Designing an antibody Fv against a bacterial glutaredoxin

The target is a bacterial glutaredoxin, whose residues carry no prefix: MSSVPVLMYSTPSCPYCRMAESLLRSKGVTPEQIRIDRDPQQRQVMTTRSHGRHTVPQIFIGEQHVGGYDDLAALDKKGLLDGLLRGKS

The starting Fv has heavy (H:) and light (L:) chains, each numbered sequentially: VH: EVQLVESGGGLVQPGGSLRLSCAASGFSISEYYIHWVRKAPGKGLEWVARIFPLFDTTRYADSVKGRFTISADTSKNTAYLQMNSLRAEDTAVYYCSRRGSSSIPGLLYWGQGTLVTVSS VL: DIQMTQSPSSLSASVGDRVTITCRASQDIIIGLAWYQEKPGKAPKLLIYSASTLQSGVPSRFSGSRSGTDFTLTISSLQPEDFATYYCQQDFGEIWTFGQGTKVEIK

Folding the sequences together gives this model.
Amino acid sequence: MSSVPVLMYSTPSCPYCRMAESLLRSKGVTPEQIRIDRDPQQRQVMTTRSHGRHTVPQIFIGEQHVGGYDDLAALDKKGLLDGLLRGKS
Amino acid sequence: EVQLVESGGGLVQPGGSLRLSCAASGFSISEYYIHWVRKAPGKGLEWVARIFPLFDTTRYADSVKGRFTISADTSKNTAYLQMNSLRAEDTAVYYCSRRGSSSIPGLLYWGQGTLVTVSS
Amino acid sequence: DIQMTQSPSSLSASVGDRVTITCRASQDIIIGLAWYQEKPGKAPKLLIYSASTLQSGVPSRFSGSRSGTDFTLTISSLQPEDFATYYCQQDFGEIWTFGQGTKVEIK
Repeated sequence: MSSVPVLMYSTPSCPYCRMAESLLRSKGVTPEQIRIDRDPQQRQVMTTRSHGRHTVPQIFIGEQHVGGYDDLAALDKKGLLDGLLRGKS
Repeated sequence: EVQLVESGGGLVQPGGSLRLSCAASGFSISEYYIHWVRKAPGKGLEWVARIFPLFDTTRYADSVKGRFTISADTSKNTAYLQMNSLRAEDTAVYYCSRRGSSSIPGLLYWGQGTLVTVSS
Repeated sequence: DIQMTQSPSSLSASVGDRVTITCRASQDIIIGLAWYQEKPGKAPKLLIYSASTLQSGVPSRFSGSRSGTDFTLTISSLQPEDFATYYCQQDFGEIWTFGQGTKVEIK
């Protein structure tokens, strides 16, 4: 379950970031977090990597931009998240 | 379908108090930002406050901080705005609004508004 | 607080005109800006979020753009239903703020 790196741009007071982390931890995954409140340049990097999204969280599984919490939850509801975390979809 | 219905507006004297309600249907308020926005006569829109009910995290505009309290009761699927120490400049139509989603940061869903008049 | 300075405060235009409304942020907000349409007696309607993303169901004659801290709402060919007041709003900060509004009136 931990073979594919998971990265999340976040802030410490972000409710959707807490919900996304909780969902990923329920799959046995602890995402690496980039704190955009500590590093303002990372907010620009996040916006660029997420193709113009400025909200947190922004979640990457391997090289794939998943999106925010709503996108992550939708993948899980469709049964697609587990495969993505394993690196085979 | 997402619906928001405000109530509790009315006429109140300066220094008085009112509590506004925002009854939600079609979604659970616990996992969405709920906002209050107001429009005073002859003026523009002003953001007032927000809450994320699941974690009870709140923010307020400086113009109302210390006088207004936003809250939510998830068992009733209702948000509230407690307004104390009311002033004439608080006279406005008050809207309850929900952010679209974690990916749609704009205020997508709005109630009909409730009028608050603060006058002697 | 992040101040949003909107201009003009009002304008008169005819059906078919290209209308441009501007909004300037007092600090860098990246793309954290939305545009709303307000008609008398109605709640505001979200038109554009994230500076340039058109909300579902909004006509393609509406567009948004950004140059630094300057943001523009454009209506490419004004229609009768577009006479309204328009607001920009920043969602970048912890405290949200609206511009003062622009009333678009029939000439």

All structures and binding changes here are computed, not measured, and reflect how a predictive model judges each variant's interface.

The first variant combines H:S103F in CDR-H3 with L:D91N in CDR-L3. The original serine hydrogen-bonds to D70, and the aspartate to H54. The calculation strongly disfavors the pair and cannot place the antibody with confidence. Disturbing both polar contacts may be too costly, but neither swap can be blamed individually.

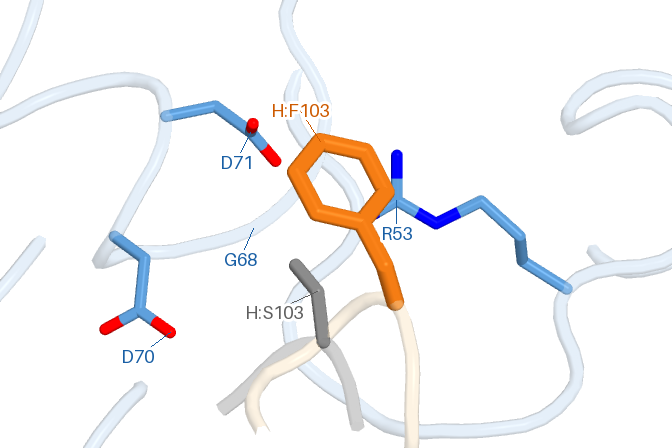
H:S103F near R53, G68, D70 and D71, with the old side chain gray, the new one orange and target residues blue. Throughout, dashed lines are the polar contacts of just the one model drawn; some don't hold up in repeat predictions, and the text doesn't count them.

Next, H:R99Y in CDR-H3 comes with L:G32S in CDR-L1. The arginine grazes Y16 and T55, while the glycine just reaches H54. The modelled interaction is essentially unchanged, so the starting design stays. L:S32, H:P105 and L:D91 now pack against H54, and the L:F92 backbone bonds to R43, but H:S102 leaves Y16. The tyrosine only brushes T55. Gains and losses may cancel.

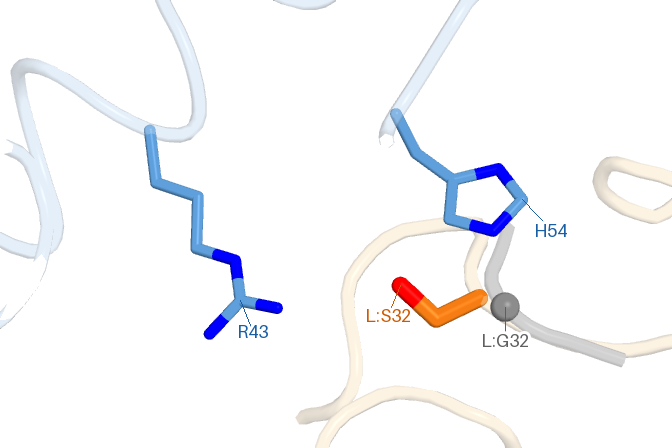
L:G32S with target residues R43 and H54.

Another variant pairs H:F55P in CDR-H2 with H:R99G, replacing a phenylalanine that lies against P15, R18 and M19 along with the lightly touching arginine. By the model, it is less likely to bind. The proline makes only a backbone hydrogen bond to R18, and the glycine has no lasting contact. H:L54 shifts from M19 to P15. Reduced cover of this helix is a plausible cause, though the arginine's removal may contribute.

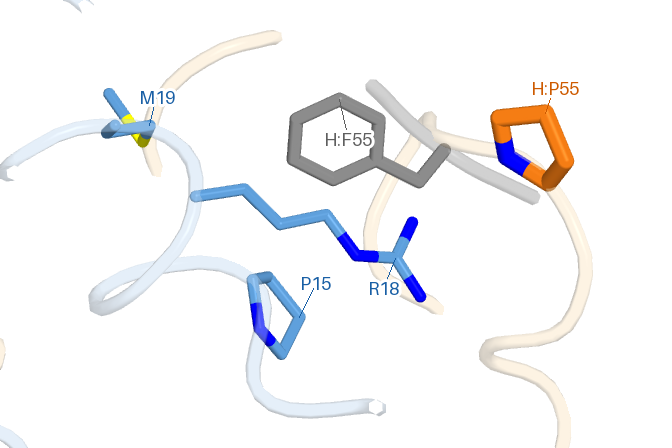
H:F55P with target residues P15, R18 and M19.

H:E31D shortens a CDR-H1 residue that packs against M19 and bonds to Y16 through its backbone. The modelled interaction gets weaker. Aspartate keeps both contacts and the same charge, so the contacts do not explain the loss.

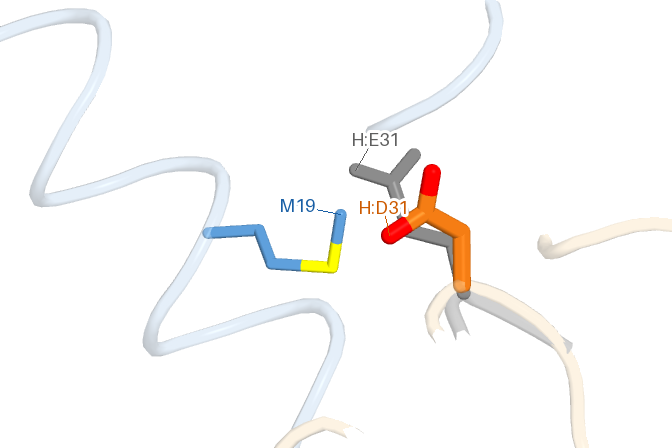
H:E31D beside target residue M19.

H:S103Y puts a phenol ring in place of the serine that bonds to D70. The calculation disfavors it. The tyrosine rests on R53 and makes no bond to D70. Nearby, H:S102 loses its packing on Y16 and its backbone bond to T55, and H:P105 also leaves T55. The ring probably displaces the loop, holding its hydroxyl too far out to substitute for serine's.

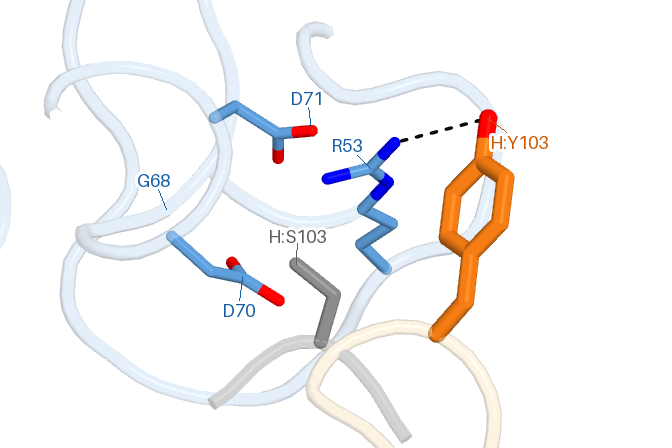
H:S103Y with target residues R53, G68, D70 and D71.

H:F55W enlarges the aromatic side chain covering P15, R18 and M19. This variant is much less likely to bind, by the model. No reliable bound arrangement emerges. The larger indole may not fit where a phenyl ring does.

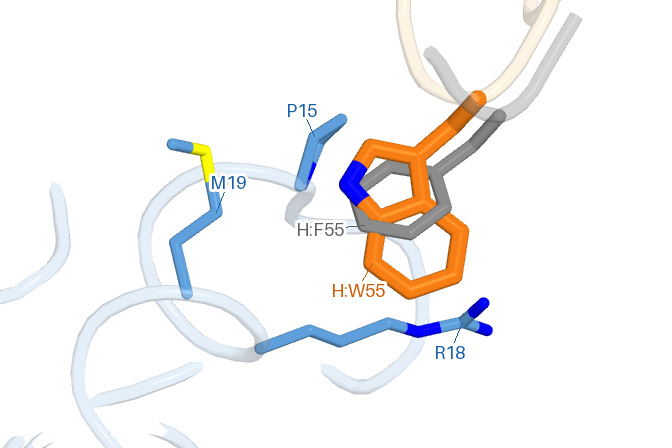
H:F55W with target residues P15, R18 and M19.

H:R99L exchanges the arginine at the edge of Y16 and T55 for a branched hydrophobic residue. The modelled interaction weakens. Leucine makes no persistent target contact, and other links disappear: H:S102 to T55, L:I31 to T47, and L:S50 to H54. Arginine may therefore support the surrounding loops, a role that tyrosine might partly fill.

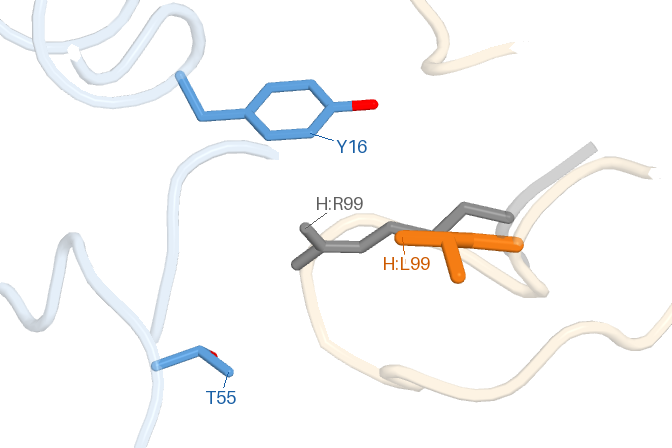
H:R99L with target residues Y16 and T55.

H:R99V replaces the same arginine, this time alongside L:S50I in CDR-L2, where serine hydrogen-bonds to H54. The pair is heavily disfavored by the calculation, which leaves the binding geometry uncertain. Isoleucine cannot make serine's side-chain bond, and valine may support the loops poorly, but their effects cannot be separated.

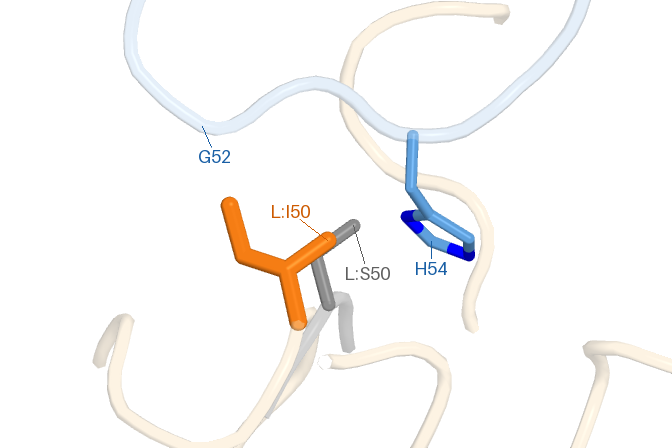
L:S50I with target residues G52 and H54.

L:G32S returns, now with L:I95V in CDR-L3. The glycine only skims H54, and the isoleucine has no regular contact with the target. The modelled interaction gets stronger, and both swaps are carried forward in the best design so far. L:S32, H:P105 and L:D91 pack against H54, while the valine makes no lasting contact. A snugger fit around the histidine may help, but the same contacts appeared with H:R99Y without a net gain, so neither swap earns sole credit.

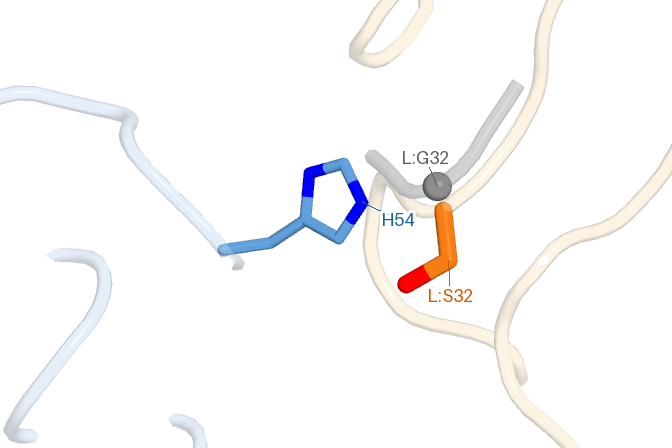
L:G32S beside target residue H54.

On this new background, L:I31Y replaces a CDR-L1 isoleucine that packs against T47, G52 and H54. The calculation favors the swap, and it is kept. Tyrosine touches only H54, which loses its packing with H:P105 and L:S32 and its bond to L:S50. An aromatic ring against the histidine may be worth more than these scattered contacts.

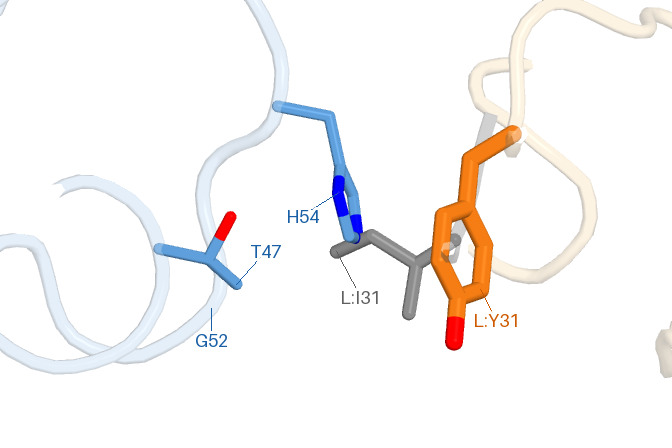
L:I31Y with target residues T47, G52 and H54.

L:Y31R then trades the ring on H54 for a long, positively charged side chain. By the model, binding becomes less likely, and tyrosine stays. Arginine packs against T47 and G52 and bonds to the G52 backbone, while H:S103 gains a bond to D71. Yet position 31 no longer covers H54, which may matter more than the added contacts.

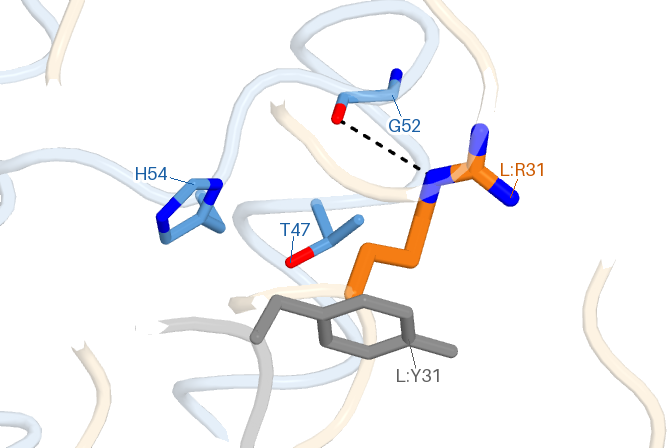
L:Y31R with target residues T47, G52 and H54.

L:W96A removes a large CDR-L3 ring that has no sustained contact with the target. The modelled interaction strengthens, and the swap joins the best design so far. Alanine makes no lasting contact either, and the other contacts offer no explanation. The freed space might let neighboring loops settle differently.

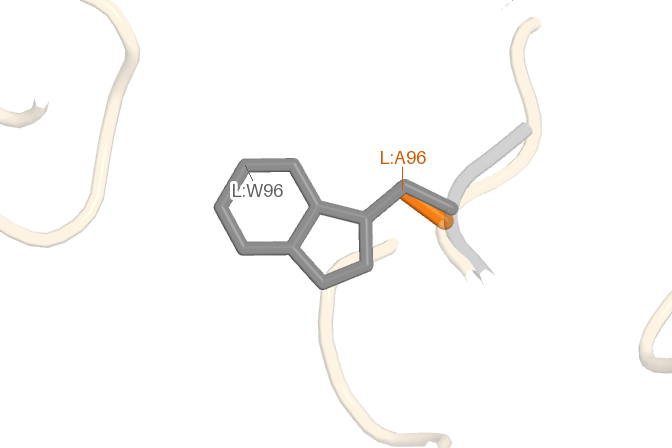
L:W96A, with no target residue close enough to be drawn.

H:S103G strips the side chain from a serine that, in the best design so far, hydrogen-bonds to R53 and D70 and also reaches D70 through its backbone. This swap is disfavored by the calculation. Glycine only brushes T55 and D70, and a new backbone bond from H:S102 to D70 apparently does not compensate. Being small seems insufficient here: the hydroxyl probably matters too.

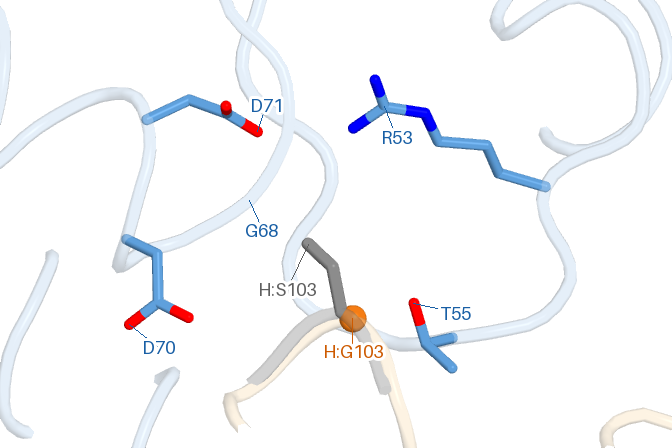
H:S103G with target residues R53, T55, G68, D70 and D71.

H:S103L replaces that same link to R53 and D70 with a hydrophobic side chain. The modelled interaction becomes far weaker. Leucine packs against R53 without serine's hydrogen bonds. H:S101 stops packing on D70, and H:S102 loses its bond to the Y69 backbone while gaining a backbone bond to D70. Nonpolar bulk between charged residues likely disrupts the whole loop tip.

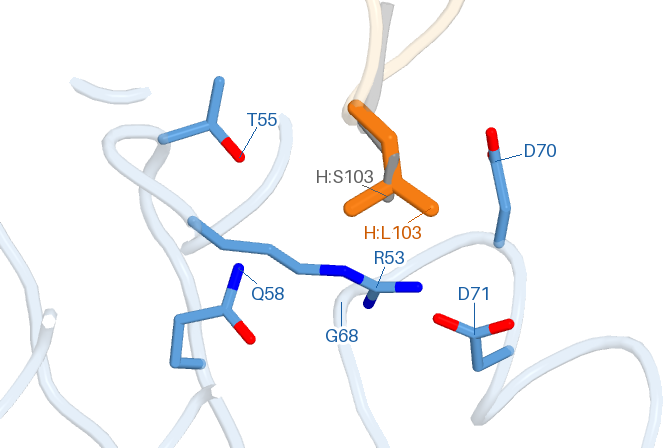
H:S103L with target residues R53, T55, G68, D70 and D71.

H:S101F changes another CDR-H3 serine, one that both packs against D70 and hydrogen-bonds to it. The model finds this variant much less likely to bind. Phenylalanine contacts Y16, Y69 and D70 but cannot supply the hydroxyl's bond. The added packing probably fails to repay the cost of covering a carboxylate while removing one of its partners.

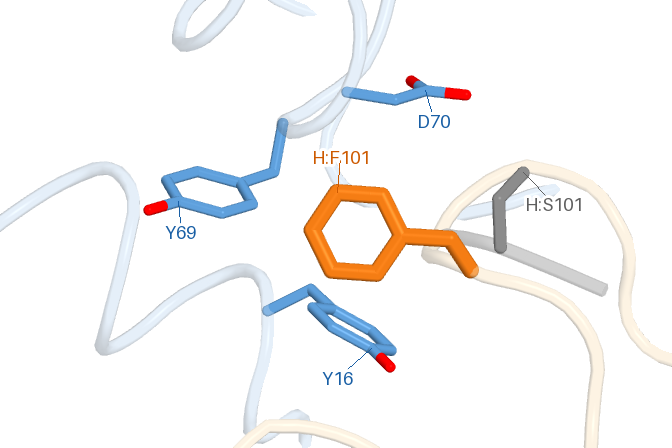
H:S101F with target residues Y16, Y69 and D70.

The best design overall carries L:I31Y, L:G32S, L:I95V and L:W96A, with the heavy chain unchanged. Its interface is predicted with confidence, and its modelled interaction is far stronger than that of the starting design.

The final sequence is: VH: EVQLVESGGGLVQPGGSLRLSCAASGFSISEYYIHWVRKAPGKGLEWVARIFPLFDTTRYADSVKGRFTISADTSKNTAYLQMNSLRAEDTAVYYCSRRGSSSIPGLLYWGQGTLVTVSS VL: DIQMTQSPSSLSASVGDRVTITCRASQDIIYSLAWYQEKPGKAPKLLIYSASTLQSGVPSRFSGSRSGTDFTLTISSLQPEDFATYYCQQDFGEVATFGQGTKVEIK

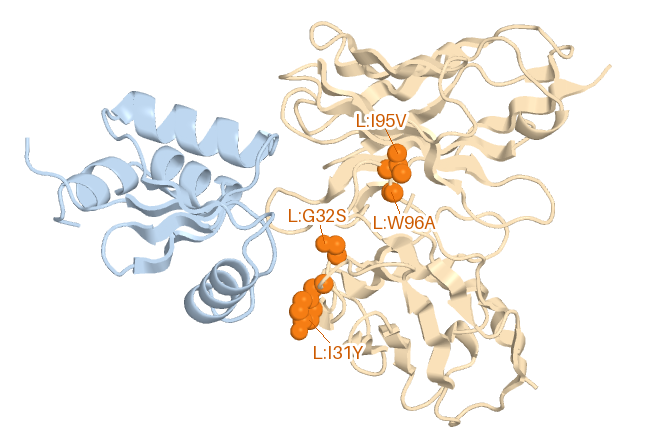
The final complex, with the target pale blue, the binder pale orange and side chains that differ from the start as orange spheres.

For this target, the predictions favor small hydroxyl side chains around D70. H:S101, H:S102 and H:S103 all bond to it, with H:S102 also reaching the Y69 backbone and H:S103 reaching R53. They disfavor phenylalanine at H:101, and tyrosine, leucine or glycine at H:103.

On the helix bearing P15, Y16, R18 and M19, the favored design uses aromatic and hydrophobic packing from H:Y33, H:F52, H:L54 and H:F55, joined by H:E31. Tryptophan at H:55 and aspartate at H:31 both weaken the modelled interaction.

At H54, the predictions prefer tyrosine at L:31 to isoleucine or arginine, while L:I30 packs on R43 and H:P105 on T55. Residues with little direct contact also count: the calculation favors alanine over tryptophan at L:96, and keeping H:R99 over replacing it with leucine.